Interviewer: What chemical problem does this site pose for a nanobody?

Designer: It asks for two kinds of contact at once. One part is a strand whose backbone can still form hydrogen bonds, with greasy side chains nearby. The other is a helix edge that mixes nonpolar, amide and positively charged groups. A binder has to bury the greasy parts without leaving the polar ones unsatisfied.

Interviewer: The target is UPF0102 protein UX98_C0014G0012, from the Parcubacteria group. Here are the two starting sequences, each numbered sequentially along its chain.

Target: MWWGKDPILPDWNSRKAVGQWGEEVAALYLKNKGYIIVARHWTHRIGELDIVTRGKDGRIIFVEVKTRTSNRFGSPEDAIGPWKQERLRRTANVYMLKNRLQDVPYQIDSVAVIYDYALKQTTIRHLENVINADR
Starting nanobody: EVKLVESGGGLVQPGGSLRLSCAASGSISSFDSMGWYRQTPGKQRDLVADISSGGSTKYGDSVKGRFTISRDNTKNTVYLQMNSLKPEDTAVYYCYGKILGFIYYWGQGTQVTVSS

The two are predicted to dock like this:
């Protein structure tokens, strides 16, 4: 199937479909930014990683994707809560260990994919390096 | 982080002119298109003007012939020359940049008021 510039909009009543759509949009955005997608939906007993990328400098960039809809301009991005931050940090460390990347720097970014119903437009907010490394 | 910053808004008399600027900074190297929407209280945002990286332009029906959009691709900057301003042009003007044909980045808006 043709995957052009505009991914097919999801069933907005299905949280699963909305999440999948948001992740697909995020992946297209990250590729356009020049990142290489190395894994999606990476799952381990301790947690999940939405998108794993490699930047141009060889850094691993873990991307947490949030998908939202809005009928109003200016909705703020939600911060990643402390328990989620710790889980992401631990899961990222496991990924790095299992892939023998212990000496490679990494960061965790947040990408919010926001669909505005009134304008029928998609907005991206990408916050880089939003989770401080432990210690 | 991508930021879009508008400038050039203000108060002007009917028949007057204003020039808006919008400069993009941050980790985006270029946009497929840039432009403006405007919003009056209680209404949805309406397209004012769009210009592609190749120079193709689109205008809202109410501003054709009066407004001119132009672009400096080397600075990721877009300009809107607004001539023959009318009270109905009073609005908050929002700059945008677009990638992949559908992903928008928005500025915070600049007020344009046309009043005697």
């Amino acid at each position: 199937m043709w995957w052009g510039k505009d991914p097919i909009l999801p069933d907005w009543n299905s949280r699963k479909a909305v999440g999948q759509w948001g992740e697909e949009v995020a992946a297209l955005y990250l590729k356009n930014k020049g990142y290489i997608i190395v894994a999606r939906h990476w799952t381990h007993r301790i947690g999940e990683l939405d998108i794993v990328t490699r930047g141009k400098d060889g850094r691993i960039i873990f991307v947490e994707v949030k998908t939202r809809t809005s009928n109003r301009f200016g909705s703020p991005e939600d911060a990643i809560g402390p328990w989620k931050q710790e889980r992401l940090r631990r899961t990222a460390n496991v990924y790095m260990l299992k892939n023998r990347l212990q000496d490679v720097p990494y960061q965790i970014d947040s990408v919010a994919v926001i669909y505005d119903y009134a304008l029928k437009q998609t907005t991206i907010r990408h916050l880089e390096n939003v989770i401080n490394a432990d210690r | 982080e991508v930021k879009l910053v508008e400038s050039g808004g203000g108060l002007v008399q009917p028949g007057g002119s204003l020039r808006l600027s919008c400069a993009a900074s941050g980790s985006i190297s270029s946009f497929d298109s840039m432009g403006w929407y405007r919003q009056t209280p209680g209404k949805q945002r309406d397209l004012v003007a769009d210009i592609s990286s190749g120079g193709s332009t689109k205008y809202g029906d109410s501003v054709k012939g009066r407004f001119t959009i132009s672009r400096d691709n080397t600075k990721n900057t877009v300009y809107l020359q607004m001539n023959s301003l009318k009270p109905e042009d009073t609005a908050v003007y929002y700059c945008y940049g677009k990638i992949l044909g559908f992903i928008y980045y928005w500025g915070q808006g600049t007020q344009v008021t046309v009043s005697s």

Designer: Every structure and binding effect we discuss is computed, not measured. In the starting model, the binder's third loop (CDR3) does most of the work: Ile99, Leu100, Phe102 and Ile103 cover nonpolar surface, while Tyr104 pairs backbone to backbone with target Thr122 and also contacts target Gln121. In the first loop (CDR1), Ser27 hydrogen-bonds to target Lys33.

Interviewer: Take the mutant with phenylalanine 102 to threonine and tyrosine 105 to proline, both in CDR3. How does it fare?

Designer: It is computed to be highly unfavorable, so the parent stays. Phe102 packs against target Asp6, Pro7, Val25 and Thr122, and Tyr105 lightly touches target Tyr29 and Ile124. The model can't place the mutant reliably, so neither new contact can be read. Threonine is smaller and more polar than phenylalanine, which probably hurts, but the two mutations aren't separated.

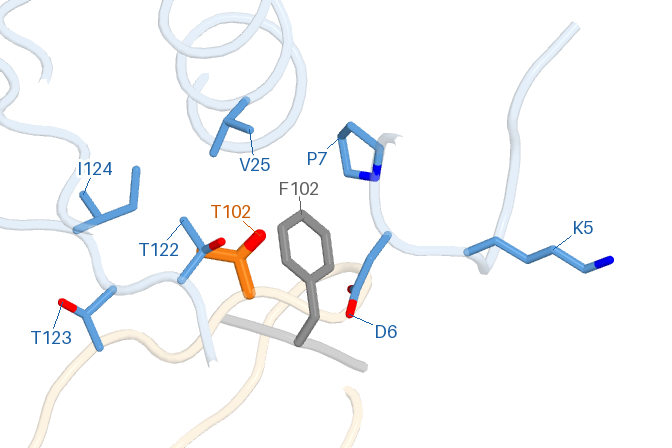
Phenylalanine 102 to threonine, with the old side chain in gray, the new one in orange and target residues, including Pro7, Val25 and Thr122, in blue. Only one of the repeated predictions is pictured each time, with dashes for its possible hydrogen bonds; the description keeps to bonds found in a majority of the models.

Interviewer: And serine 27 to arginine in CDR1, together with leucine 100 to tyrosine in CDR3?

Designer: This mutant is more likely to bind, by the model, and becomes the parent. Position 27 still reaches target Lys33, now through its backbone instead of its side chain. Tyr100 keeps Leu100's packing on target Leu28 and Asn32. Nearby, Ile99 gains target Asn32, Tyr104 gains a backbone pairing with target Ile124, and Phe102 trades target Val25 for Leu28. Tyrosine's broader aromatic surface may help, but the credit is shared.

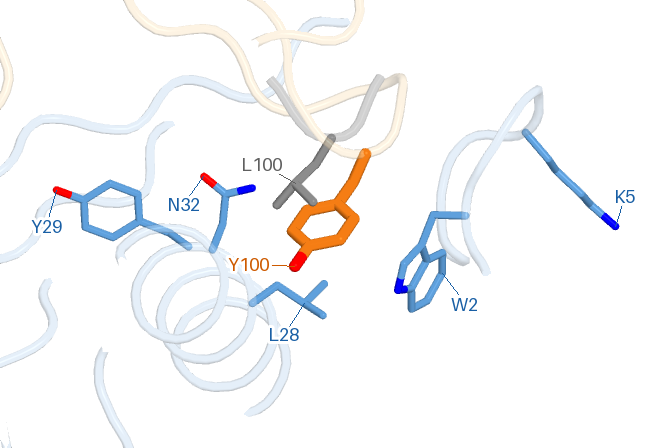
Leucine 100 to tyrosine, near target Trp2, Leu28 and Asn32.

Interviewer: What about isoleucine 28 to glycine, in CDR1?

Designer: The model sees essentially no difference, and the parent stays. Ile28 has no steady contact with the target, and Gly28 only grazes target Lys33. With so little contact on either side, a neutral result is unsurprising.

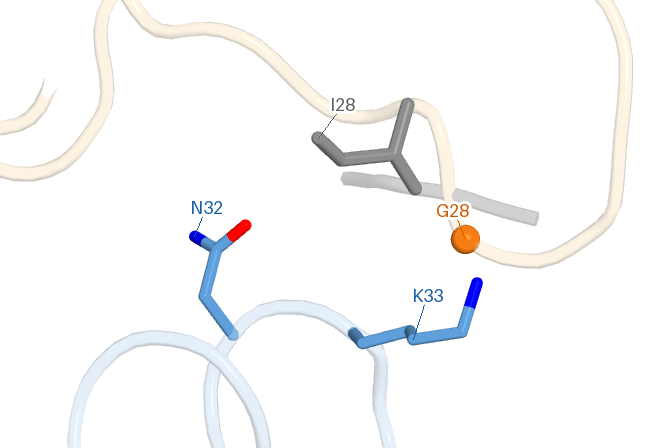
Isoleucine 28 to glycine, near target Asn32 and Lys33.

Interviewer: Tyrosine 104 to arginine puts a positive charge in CDR3. What happens?

Designer: It is much less likely to bind, by the model, and isn't carried forward. Tyr104 hydrogen-bonds to and packs on target Gln121, while its backbone pairs with target Thr122 and Ile124. No trustworthy placement emerges for Arg104. A likely reason is that a long charged chain can't replace tyrosine's mostly nonpolar ring.

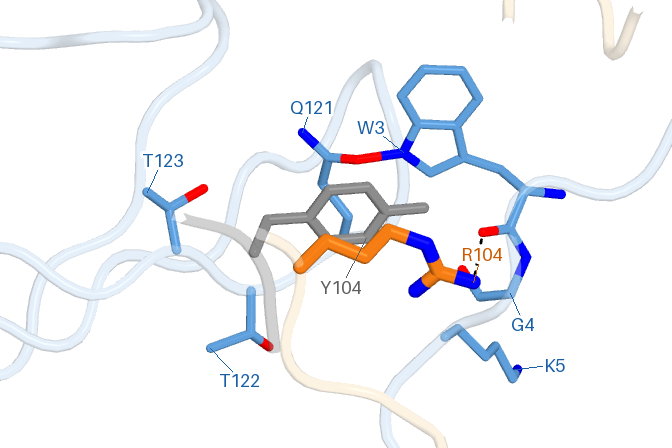
Tyrosine 104 to arginine, near target Gln121, Thr122 and Thr123.

Interviewer: Now serine 29 to asparagine, in CDR1.

Designer: That mutation is computed to be favorable, and the parent now carries it. Ser29 makes one side-chain hydrogen bond, to the backbone of target Asn32. Asn29 bonds instead to the backbone of target Tyr29 and to Asn32 itself, and packs against target Tyr29, Asn32 and Lys33. Its larger, still neutral amide plausibly suits this polar helix edge better.

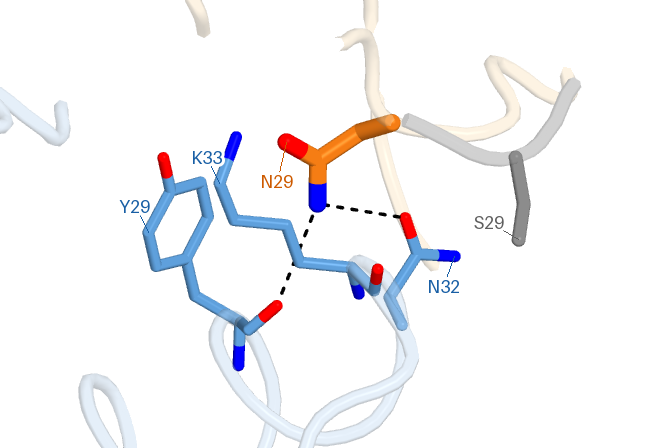
Serine 29 to asparagine, near target Tyr29, Asn32 and Lys33.

Interviewer: Arginine 27 sits near a target lysine. What does arginine 27 to asparagine do?

Designer: It is less likely to bind, by the model, so Arg27 stays. Arg27 does have its like charge close to target Lys33, but it also makes a backbone hydrogen bond there and another bond to target Tyr35. Asn27 has no steady contact. Binder Asn29 loses its contacts with target Tyr29, and Glu1 swaps packing on target Leu127 for a backbone bond to Glu128, a like charge. The lost contacts seem to outweigh any relief from removing the arginine's charge.

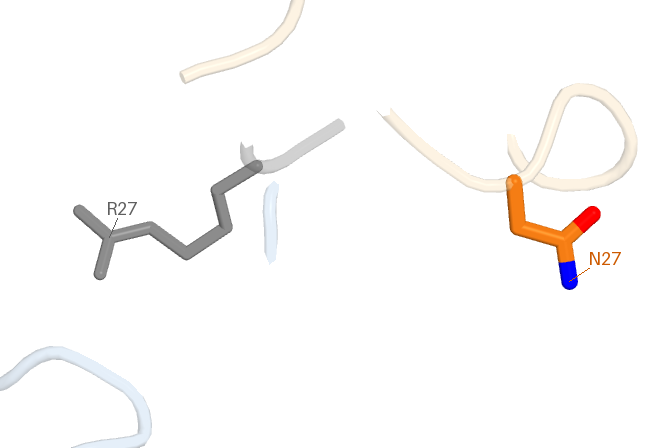
Arginine 27 to asparagine, with the old binder laid onto the new pose; no target residue is close enough to be drawn.

Interviewer: Could asparagine 29 to glutamate make use of that same lysine?

Designer: The prediction says no: this mutant is computed to be strongly unfavorable, and Asn29 remains. Asn29 contacts target Tyr29, Asn32 and Lys33, whereas Glu29 gets no dependable placement. Opposite charges might look attractive on paper, but the contacts don't show why the swap fares so badly.

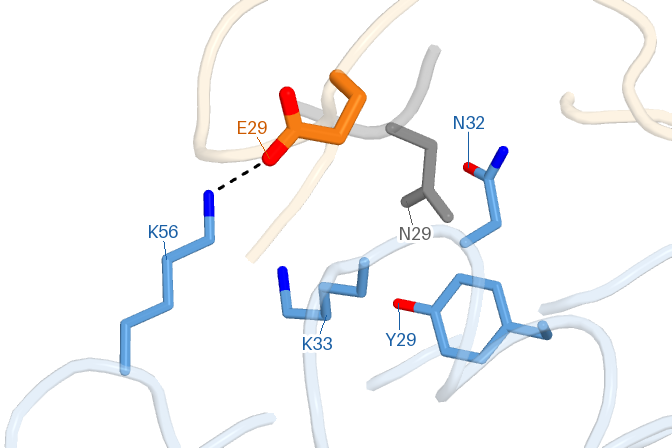
Asparagine 29 to glutamate, near target Tyr29, Asn32, Lys33 and Lys56.

Interviewer: Then arginine 27 to asparagine again, this time with tyrosine 105 to phenylalanine.

Designer: The pair is computed to be unfavorable, and neither mutation is kept. Phe105 holds the same packing on target Tyr29 and Ile124 as Tyr105. Asn27 makes only slight contact with target Lys33, Tyr35 and Lys56, and Asn29 again loses target Tyr29. That echoes the mutant with asparagine 27 alone, so position 27 may account for much of the loss, though phenylalanine 105 isn't tested by itself.

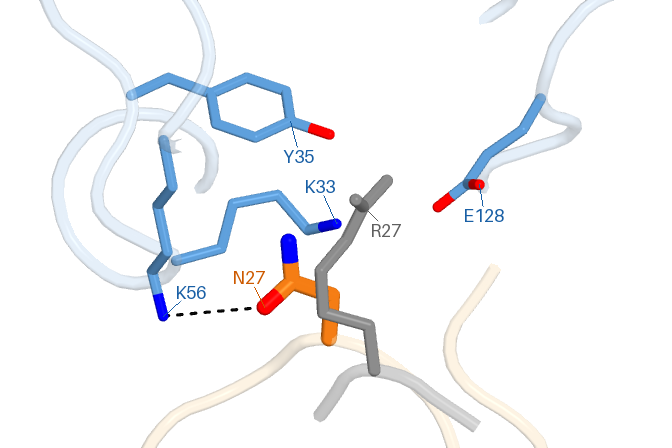
Arginine 27 to asparagine, near target Lys33, Tyr35, Lys56 and Glu128.

Interviewer: Tyrosine 104 to tryptophan keeps an aromatic ring. Is that enough?

Designer: Not in this model, where it is far less likely to bind; the parent keeps Tyr104. That residue packs on target Gln121 and pairs by backbone with Thr122 and Ile124, while Trp104 can't be placed with confidence. Tryptophan is bulkier, so size may matter here as well as aromaticity.

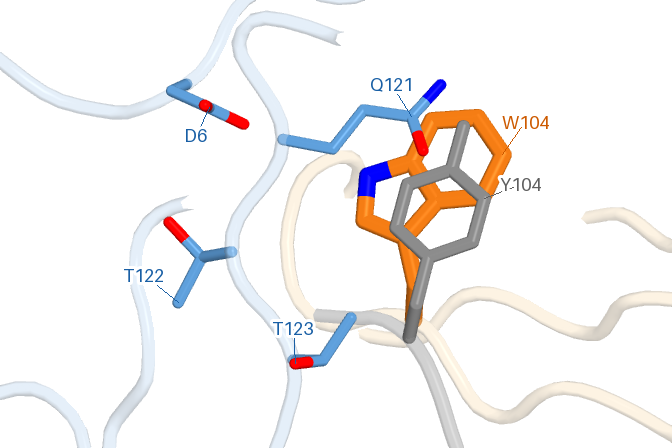
Tyrosine 104 to tryptophan, near target Asp6, Gln121, Thr122 and Thr123.

Interviewer: How about glycine 101 to glutamine, in CDR3?

Designer: Its predicted effect is roughly neutral, and the parent is unchanged. Gly101 has no steady contact, and Gln101 just brushes target Gly4. The backbone bond from Arg27 to target Lys33 disappears, yet the overall prediction hardly moves.

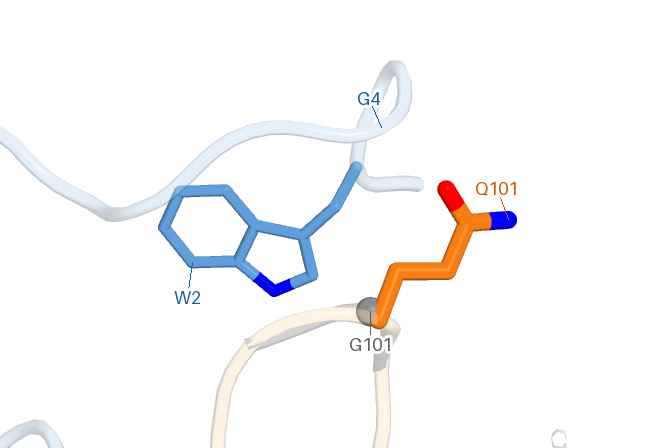
Glycine 101 to glutamine, near target Trp2 and Gly4.

Interviewer: Next, arginine 27 to asparagine combined with isoleucine 28 to threonine.

Designer: Together they are computed to be favorable, and both enter the parent. Asn27 again gives up Arg27's contacts with target Lys33 and Tyr35, but Thr28's side chain now hydrogen-bonds to the backbone of Lys33, where Ile28 has no steady contact. Val2 also gains packing on target Glu128, while Tyr100 loses target Trp2. Asparagine 27 alone is unfavorable, so the partner appears to matter; threonine's polarity is a plausible reason, though it isn't tested alone.

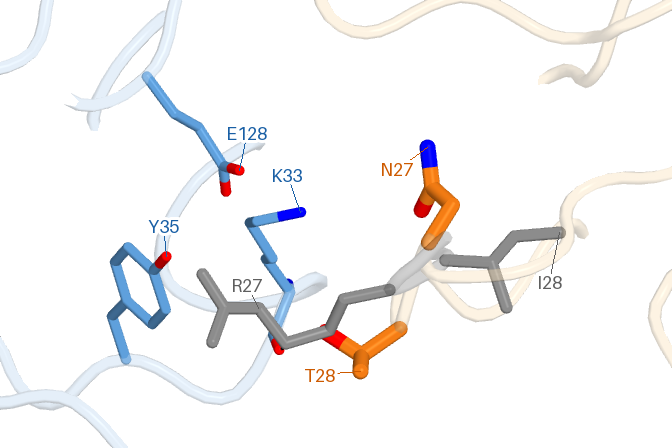
Arginine 27 to asparagine and isoleucine 28 to threonine, near target Lys33, Tyr35 and Glu128.

Interviewer: And tyrosine 105 to isoleucine?

Designer: The model rates this mutant more likely to bind, and Ile105 joins the parent. Tyr105 packs on target Tyr29 and Ile124; Ile105 keeps only Tyr29, while Phe102 gains packing on target Val25. A smaller, fully nonpolar side chain may fit this greasy patch better.

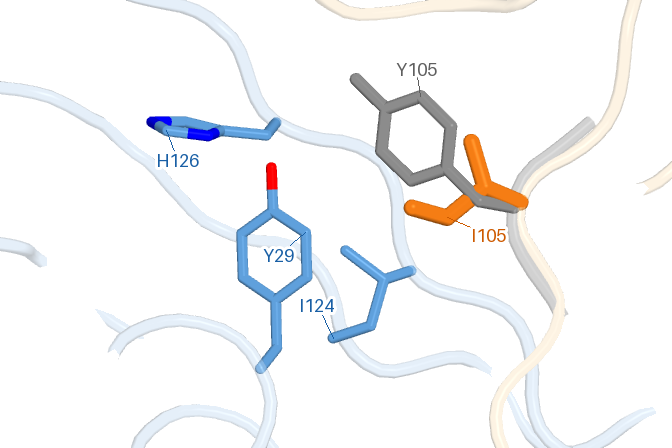
Tyrosine 105 to isoleucine, near target Tyr29, Ile124 and His126.

Interviewer: What if phenylalanine 102 to leucine comes with tyrosine 104 to glutamine?

Designer: That is computed to be very unfavorable, and the parent holds. Phe102 packs on target Pro7, Val25 and Leu28; Tyr104 contacts Gln121 and pairs with the strand. The model settles on no clear position for either replacement. Both mutations remove an aromatic ring, a probable cost, but their shares can't be divided.

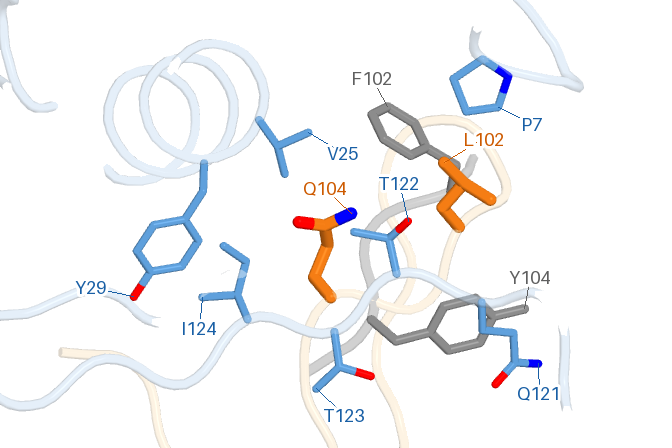
Phenylalanine 102 to leucine and tyrosine 104 to glutamine, laid onto the earlier design's pose, near target Pro7, Val25, Gln121 and Thr122.

Interviewer: The same leucine 102, but with tyrosine 104 to asparagine?

Designer: Again, binding is much less likely, by the model, and nothing is carried forward. The same parent contacts are at stake, and once more the placement is unreliable. Asparagine is smaller than tyrosine and has no ring, which fits the pattern at 104, though leucine 102 may contribute.

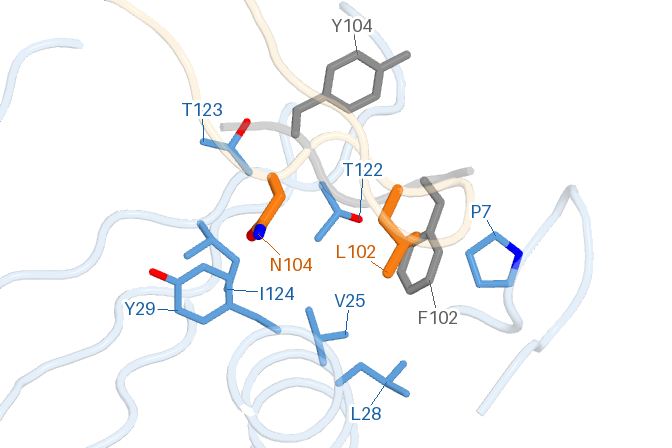
Phenylalanine 102 to leucine and tyrosine 104 to asparagine, laid onto the earlier design's pose, near target Pro7, Val25, Leu28 and Thr122.

Interviewer: Isoleucine 99 to serine, at the start of the same loop?

Designer: It is computed to be unfavorable, so Ile99 stays. Ile99 packs on target Tyr29 and Asn32; Ser99 hydrogen-bonds to Asn32 but loses Tyr29. Gln44 gains contacts with target Ala118, and Tyr100 bonds to the backbone of target Leu28. These gains don't rescue the prediction, probably because serine offers too little nonpolar surface.

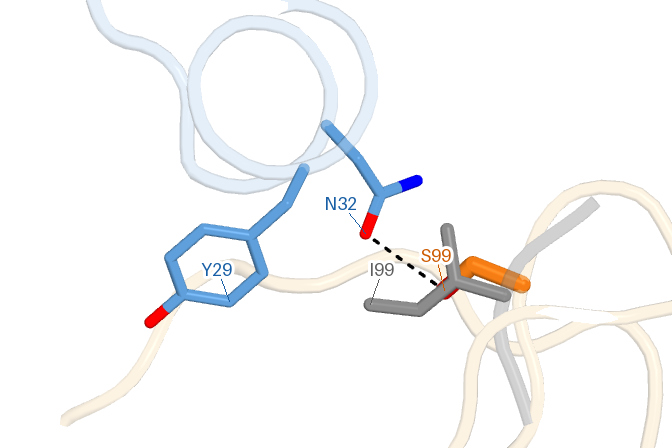
Isoleucine 99 to serine, near target Tyr29 and Asn32.

Interviewer: Finally, asparagine 27 to tyrosine with isoleucine 99 to lysine.

Designer: This mutant is far less likely to bind, by the model, and the parent stands. Tyr27 gains packing on target Tyr29 and Lys33 and a bond to Asn32, where Asn27 only grazes Lys33. Lys99 keeps Asn32 but loses Tyr29. Swapping a nonpolar side chain for a charged one is a likely cost, yet the contacts don't explain so large a drop, and the mutations aren't separated.

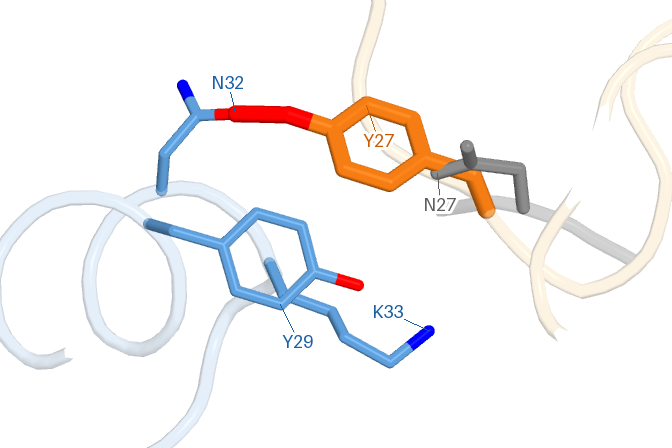
Asparagine 27 to tyrosine, near target Tyr29, Asn32 and Lys33.

Interviewer: So which design comes out best?

Designer: The parent that gained isoleucine 105. Relative to the start, it carries asparagine 27, threonine 28, asparagine 29, tyrosine 100 and isoleucine 105, and it is computed to be far more favorable.

Best design: EVKLVESGGGLVQPGGSLRLSCAASGNTNSFDSMGWYRQTPGKQRDLVADISSGGSTKYGDSVKGRFTISRDNTKNTVYLQMNSLKPEDTAVYYCYGKIYGFIYIWGQGTQVTVSS

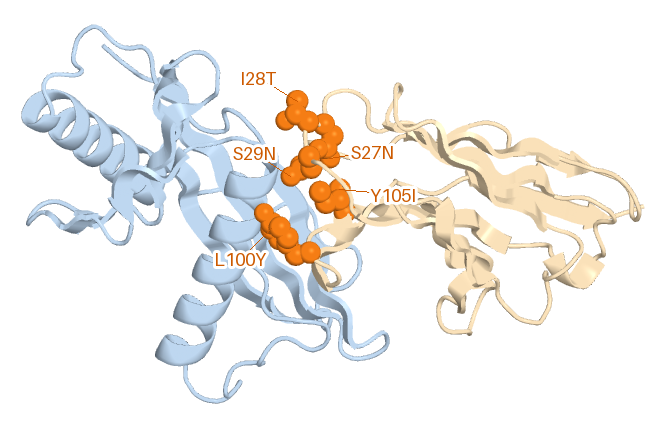
The whole final complex, with the target in pale blue, the binder in pale orange and the side chains that differ from the start as orange spheres.

Interviewer: What, then, does this target want from a binder?

Designer: The predictions favor keeping tyrosine at 104, beside target Gln121 and the strand. Arginine and tryptophan each fare much worse there, as do glutamine and asparagine when paired with leucine 102. Phenylalanine 102 covers target Pro7, Val25 and Leu28 and looks worth keeping, though it is never changed alone.

Position 99 favors a nonpolar side chain against target Tyr29: serine is worse, and lysine, tested with tyrosine 27, much worse. Isoleucine is preferred to tyrosine at 105. Tyrosine 100 is a reasonable choice, but it arrives with arginine 27, so its own effect is unknown.

Along the helix edge, position 29 wants a neutral amide: asparagine improves on serine, while glutamate is strongly disfavored. Asparagine 27 is best judged together with threonine 28, since it does poorly without it. Positions 28 and 101 tolerate the single changes tried, glycine and glutamine, with little predicted effect. Above all, avoid disrupting tyrosine 104, putting a negative charge at 29, or giving up the greasy contact at 99.